The target is the HU family DNA-binding protein from a Porphyromonadaceae bacterium.

Target sequence: MNKGEMIKLIADKHGYTIQDVETIINAFFKHARNILHERERVAISGFGSFVVNQRAARTALNPRTQEVIDVPAKEVVQFVPGKSLLLK

Starting minibinder: QSEIVERAKLIANIIVFVAEHVKKDEDMSKKEKKEILKKGMRILRKALKKADKEDDEDDREEAIAILRNALSRVEYIDKAVDKMQ

This is the structural model for those sequences.
Amino acid sequence: MNKGEMIKLIADKHGYTIQDVETIINAFFKHARNILHERERVAISGFGSFVVNQRAARTALNPRTQEVIDVPAKEVVQFVPGKSLLLK
Amino acid sequence: QSEIVERAKLIANIIVFVAEHVKKDEDMSKKEKKEILKKGMRILRKALKKADKEDDEDDREEAIAILRNALSRVEYIDKAVDKMQ
């Protein structure tokens, strides 16, 4: 299920127009993206949060050449699932 | 622990989040901001109508309070956007 299919499902189930749901969802992700680019957390109460973490620099073995390489530090966006996403 | 109250909290939080960040968006035109705020208010008003039909009085009152608060905040932002140049 992609975003467009989810928008249609929400609109149909709850009696909203597809256009209204799409507009709000697109605005949410646009601004969430901007917040994450500023390295700030986006929390969605009852679902989970998006955080920016720094992955430390490390060394690794190149699997093709078996040479040791340096992997530099970088920033990554991670999703931290809330309890409601626990699978049983 | 009513699903209607939890749904009201999520709808309110999402739409208020959008409204506040739309207001701050310096790259978005006034017309674009107004369109998004109008659609957010339309969703909140429909959610209020649904909440008013809830049989449980405590759940009904709590859901309505959450959604009215969100609608009032978005209406305030909409008026503030009207005054932008």

All structures here are computer models, and every effect on binding is predicted from them rather than measured.

## Design 1: I15L and R42W

With I15L in the binder's first helix and R42W in its second, the design ranks worse than the start. L15 sits more firmly against target I24 than isoleucine did. W42 leans on target Y16 but gives up the arginine's salt bridge to target D20. Binder K39 picks up that bridge while losing its hydrogen bond to target T23. The lost arginine is a plausible cause, though the mutations aren't separated.

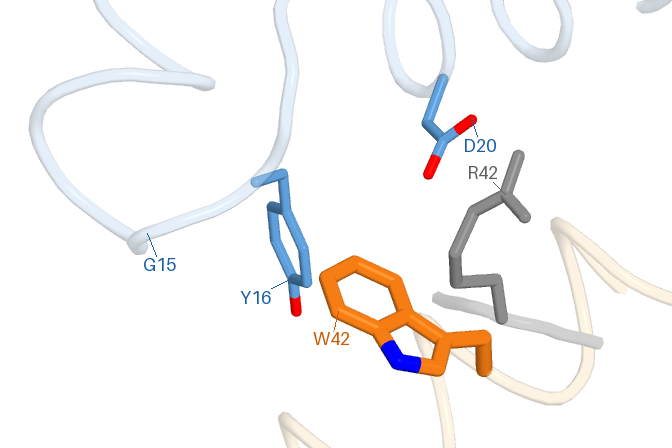
R42W near target G15, Y16 and D20, with the old side chain gray, the new one orange and target residues blue. Each close-up shows one of several predicted models, with close polar atoms joined by dashes; the text follows the consensus of the predictions, so the two can differ.

## Design 2: I14Y, V18A and D25N

This combination ranks far worse than the start, and the model can't place it reliably. In helix 1, I14 grazed target I24 and F28, and V18 rested on those residues and A27. Loop residue D25 formed a salt bridge with target K30. Crowding by tyrosine, a gap left by alanine or the missing charge could each contribute.

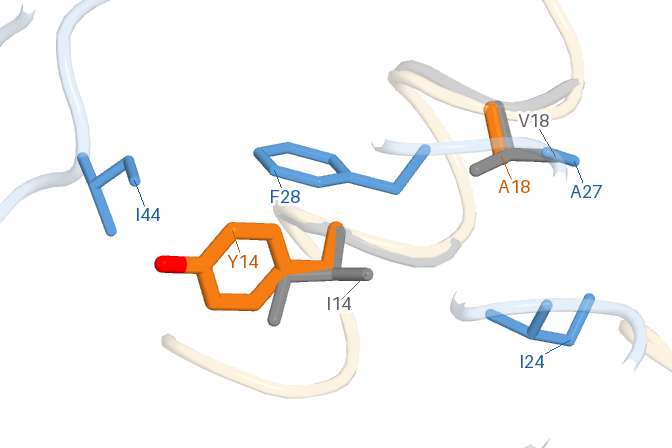
I14Y and V18A laid onto the earlier design's pose, with target I24, A27, F28 and I44.

## Design 3: V18Y and I43L

Pairing V18Y with I43L also ranks far worse, leaving the start as the current lead. There is no trustworthy bound structure to inspect. Valine 18 fitted against target I24, A27 and F28, where a tyrosine may be too bulky. But I43, in helix 2, lay against target Y16, D20 and I24, and leucine's different branching could disturb that fit too.

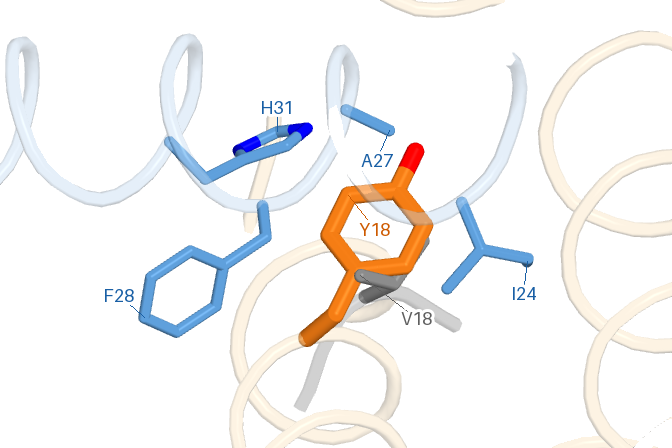
V18Y beside target I24, A27, F28 and H31.

## Design 4: I43M

I43M alone ranks better and becomes the current lead. Methionine keeps the isoleucine's contacts with target Y16, D20 and I24, reaches target V21, and adds a backbone hydrogen bond with Y16. Binder I11 now meets Y16 as well. A longer, flexible, unbranched side chain seems to fill this largely hydrophobic patch more completely.

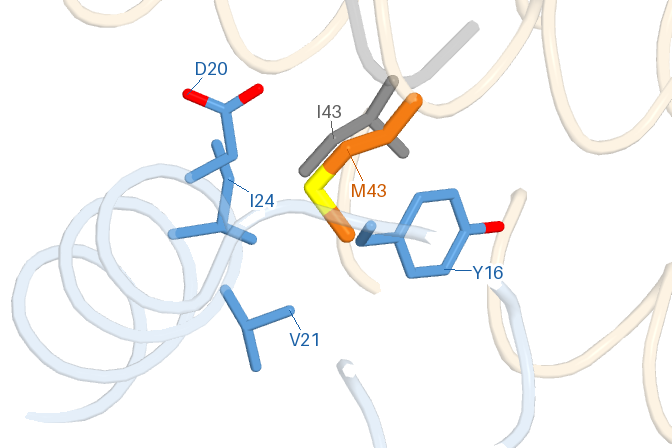
I43M among target Y16, D20, V21 and I24.

## Design 5: H21S and K50N

Adding H21S and K50N gives a design that ranks better again, and both are carried forward. In helix 1, the small serine stays against target H31 but loses the histidine's contact with target I35. In helix 2, K50 hydrogen-bonded to the backbone of target K13, whereas N50 bonds to that of H14. Binder R7 gains contact with H14, and binder K46 loses its bond to the target G15 backbone. These trades don't clearly explain the gain, and neither mutation can claim it alone.

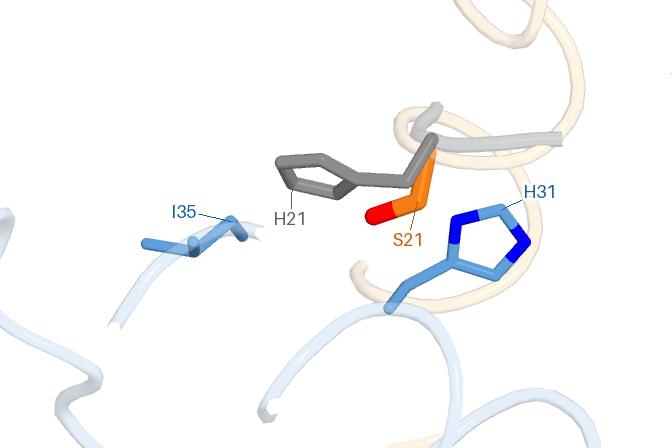
H21S next to target H31 and I35.

## Design 6: R42I

On its own, R42I ranks worse than the current lead. Isoleucine only brushes target D20 and has no charge to pair with it. As in design 1, binder K39 forms a bridge to D20 and drops its hydrogen bond to target T23. This single mutation suggests that the arginine matters and that the neighboring lysine can't fully stand in for it.

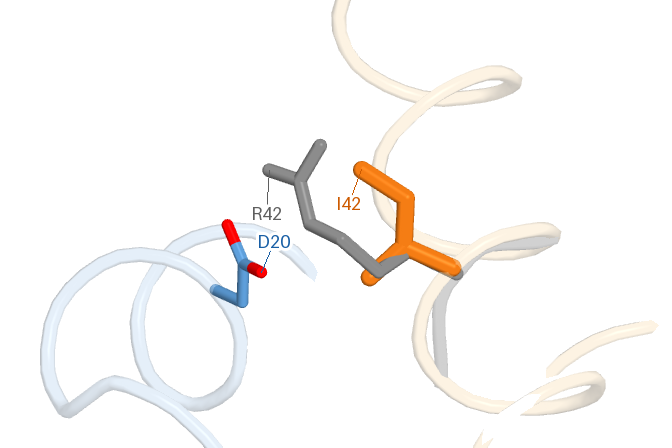
R42I facing target D20.

## Design 7: F17A, V22L and D25L

Together, F17A, V22L and D25L rank far worse. F17, in helix 1, spread its ring across target F28, H31, A32, I35 and V42, while alanine manages only a faint touch on H31. L22 loses the valine's marginal contact with H31, and L25 trades the salt bridge to target K30 for a glancing contact with N34. Emptying the hydrophobic pocket is probably the largest cost, but the charge pair disappears at the same time.

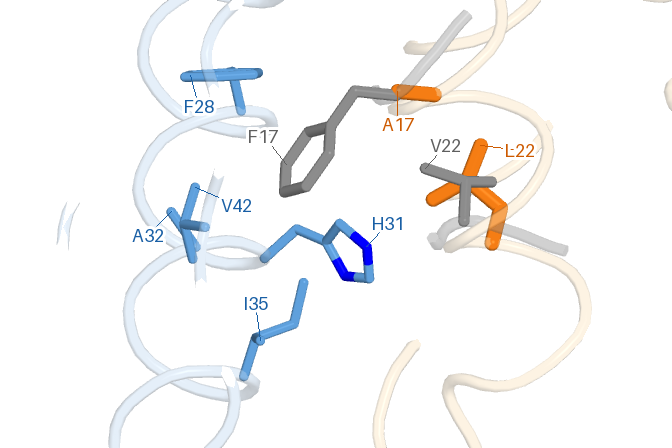
F17A and V22L with target F28, H31, A32, I35 and V42.

## Design 8: N13S

N13S ranks about the same as the current lead, which stays in place. The asparagine in helix 1 hardly reached target S45, whereas serine nestles against it and hydrogen-bonds to its backbone. A new bond needn't bring a net gain, perhaps because these polar groups must give up water to form it.

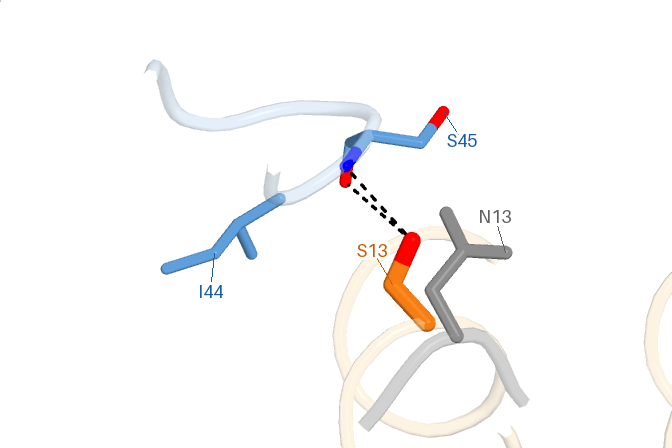
N13S beside target I44 and S45.

## Design 9: L10M and R42E

The design carrying L10M and R42E ranks far worse. In helix 1, L10 skimmed target I44, S45 and F47, and methionine settles onto I44. E42, however, puts a negative charge beside target D20, replacing attraction with repulsion. Binder K39 again bridges to D20 and loses its bond to target T23. The charge reversal is the likelier culprit, consistent with design 6, although M10 isn't tested alone.

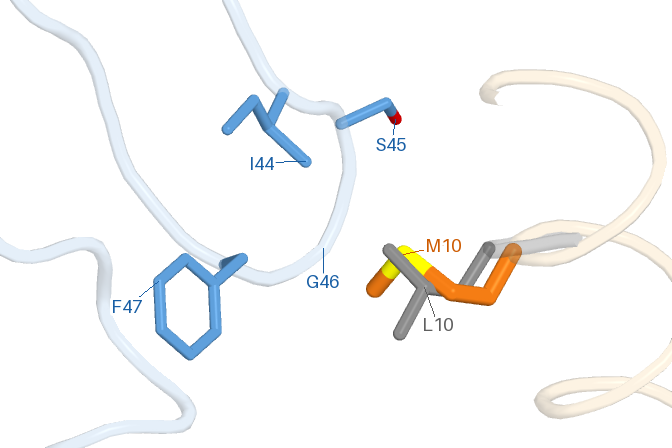
L10M near target I44, S45, G46 and F47.

## Design 10: F17M and M43Q

F17M with M43Q ranks far worse, and no dependable bound arrangement emerges. Methionine lacks the broad ring that F17 laid against target F28 and its neighbors. Glutamine is about as long as methionine, but would bring a polar amide toward target Y16, V21 and I24. Either mutation could undermine a hydrophobic anchor.

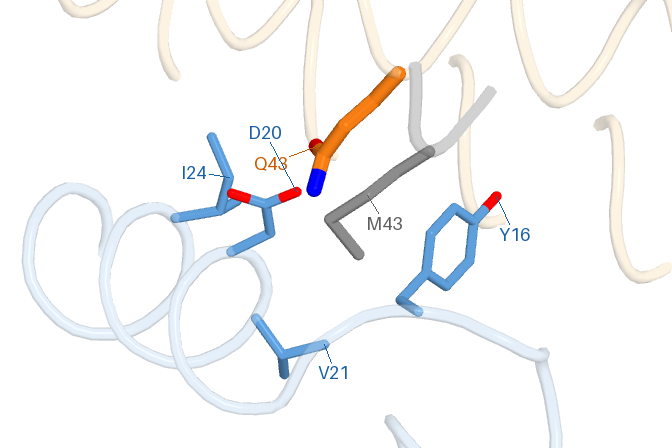
M43Q with target Y16, D20, V21 and I24.

## Design 11: I36T

I36T leaves the ranking essentially unchanged and isn't kept. The isoleucine in helix 2 rested on target A27, while threonine makes only light contact with target T23, I24 and A27. This position appears to tolerate a smaller, more polar side chain with similar branching.

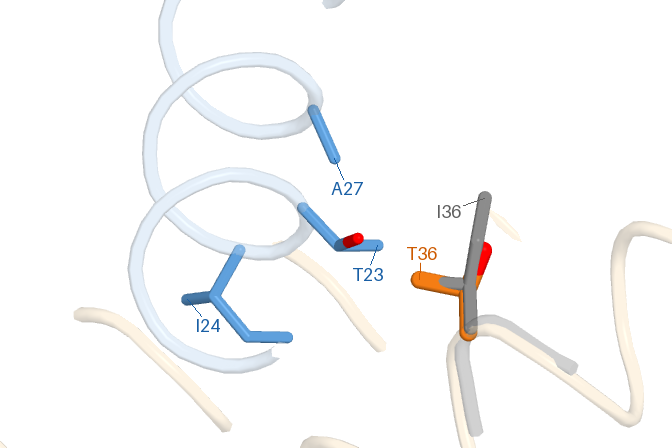
I36T opposite target T23, I24 and A27.

## Design 12: E6I, L10I and N13S

With E6I, L10I and N13S, all in helix 1, the design ranks better and takes over as the current lead. E6 had no consistent partner, but I6 lies against target S84. I10 replaces the leucine's loose contacts with firmer ones on target G46 and F47, and its backbone hydrogen-bonds to that of target S45. S13 bonds to the backbone at target A43 and S45 and sits against I44 and S45. Binder K9 also meets S45 and G46, though binder V18 loses contact with target I24.

The early turns of the helix now appear better seated along the target's strand and loop. Since N13S alone made no real difference, the gain probably needs one or both isoleucines, possibly working with the serine.

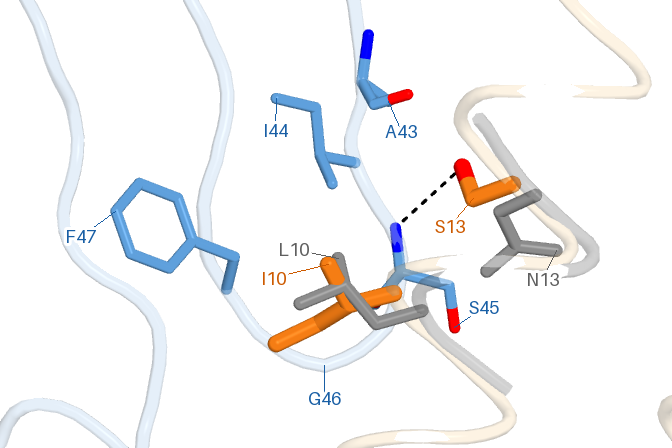
L10I and N13S along target A43, I44, S45, G46 and F47.

## Design 13: K46Q

After K46Q the design ranks level with the current lead, so lysine stays. Both side chains lie from helix 2 against target G15 and Y16. That suggests the contact depends more on their shared aliphatic stem than on a positive charge.

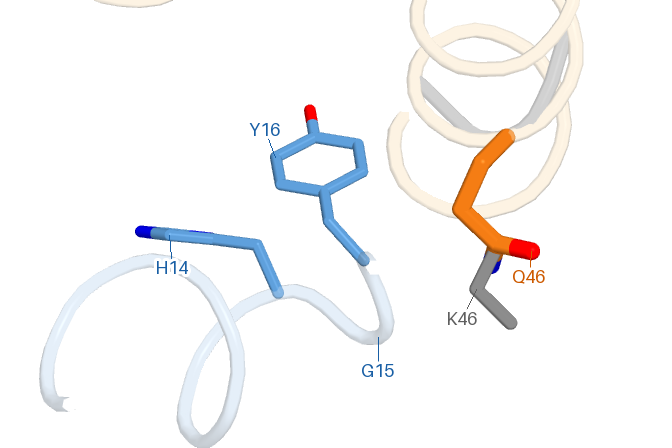
K46Q beside target H14, G15 and Y16.

## Design 14: F17Y, V22L and R42M

Combining F17Y, V22L and R42M ranks far worse. Y17 keeps target F28, I35 and V42 and hydrogen-bonds to the backbone of target R41, but loses H31 and A32. L22, like valine, only grazes target H31. M42 can't form the salt bridge to target D20, which passes to binder K39, and the bridge from binder D25 to target K30 also goes. Losing the arginine probably hurts, and the tyrosine's hydroxyl may add to the cost by shifting the ring.

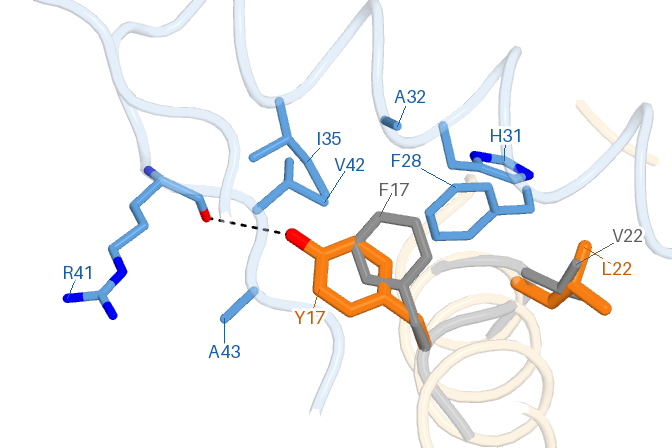
F17Y and V22L with target F28, H31, A32, I35, R41, V42 and A43.

## Design 15: M43Q, A47W and N50Q

These helix 2 mutations, M43Q, A47W and N50Q, rank far worse and leave the binder's placement uncertain. Glutamine at 43 again puts an amide where methionine met a mostly nonpolar surface. Tryptophan may not fit where A47 just reached target Y16, and Q50 may be too long to keep the bond to the target H14 backbone. Both designs with M43Q fare badly, but neither isolates it.

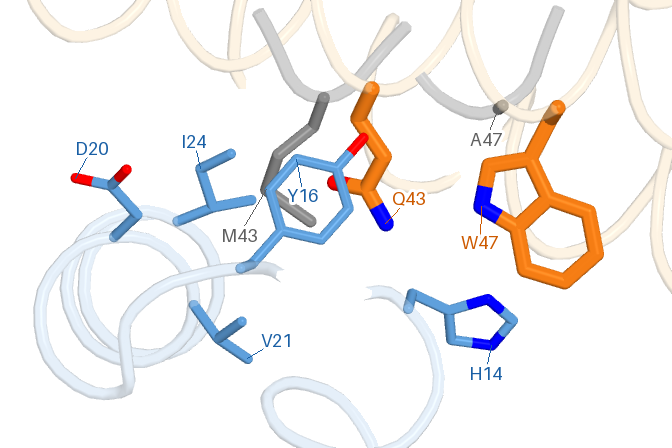
M43Q and A47W near target H14, Y16, D20, V21 and I24.

## Design 16: I6H and D25Y

I6H plus D25Y ranks worse than the current lead. H6 leaves target S84 to hydrogen-bond with the backbone of target G46, while binder K9 loses its contacts with S45 and G46 and binder I10 its backbone bond to S45. Y25 lies against target H31 and I35 and bonds to target E38, but forfeits the bridge to K30. Even with a new salt bridge from binder K24 to target E40, the additions apparently don't repay the losses.

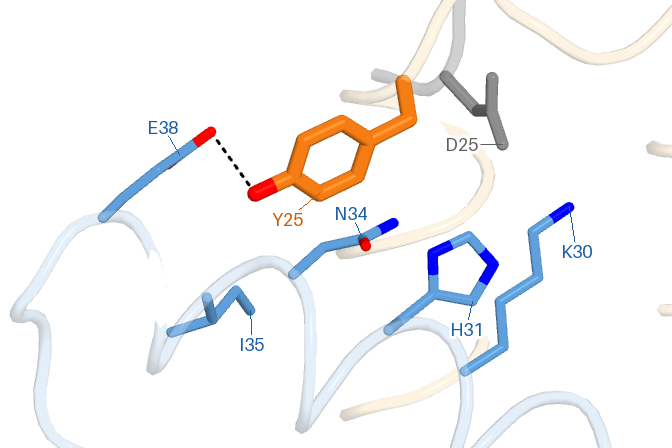
D25Y with target K30, H31, N34, I35 and E38.

## What this target wants

The best overall is design 12, which carries E6I, L10I, N13S, H21S, I43M and K50N. It ranks far better than the start, and its interface is modelled with confidence.

Final sequence: QSEIVIRAKIIASIIVFVAESVKKDEDMSKKEKKEILKKGMRMLRKALKNADKEDDEDDREEAIAILRNALSRVEYIDKAVDKMQ

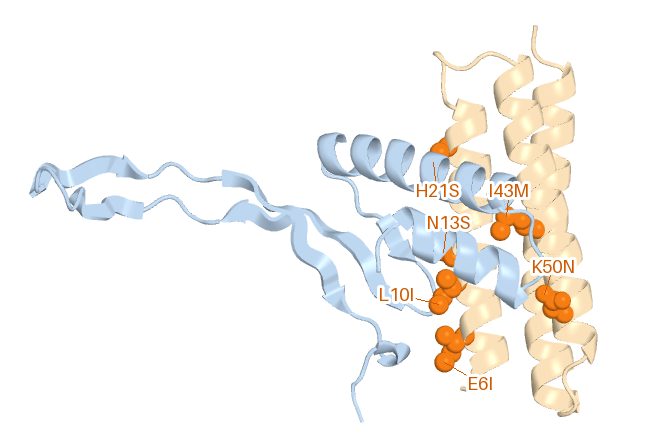
The final complex, with the target pale blue, the binder pale orange and side chains that differ from the start as orange spheres.

The predictions favor two hydrophobic anchors on the binder: phenylalanine at 17 against target F28, H31, A32, I35 and V42, and methionine at 43 against target Y16, V21 and I24. Between them, they favor medium-sized aliphatic residues at binder 14 and 18. Arginine at binder 42, paired with target D20, is the best-supported charge, and aspartate at 25 opposite target K30 also looks worth keeping.

The models further favor binder I6, I10 and S13 as a set, seating helix 1 by target S84 and A43 to F47, and S21 together with N50. Binder positions 36 and 46 are more forgiving, accepting threonine and glutamine.

Avoid a neutral or acidic residue at binder 42. On evidence from combined mutations, also avoid replacing F17, making 43 polar, putting bulky aromatics at 14, 18 or 47, and removing the charge at 25. An extra hydrogen bond alone does not guarantee stronger predicted binding.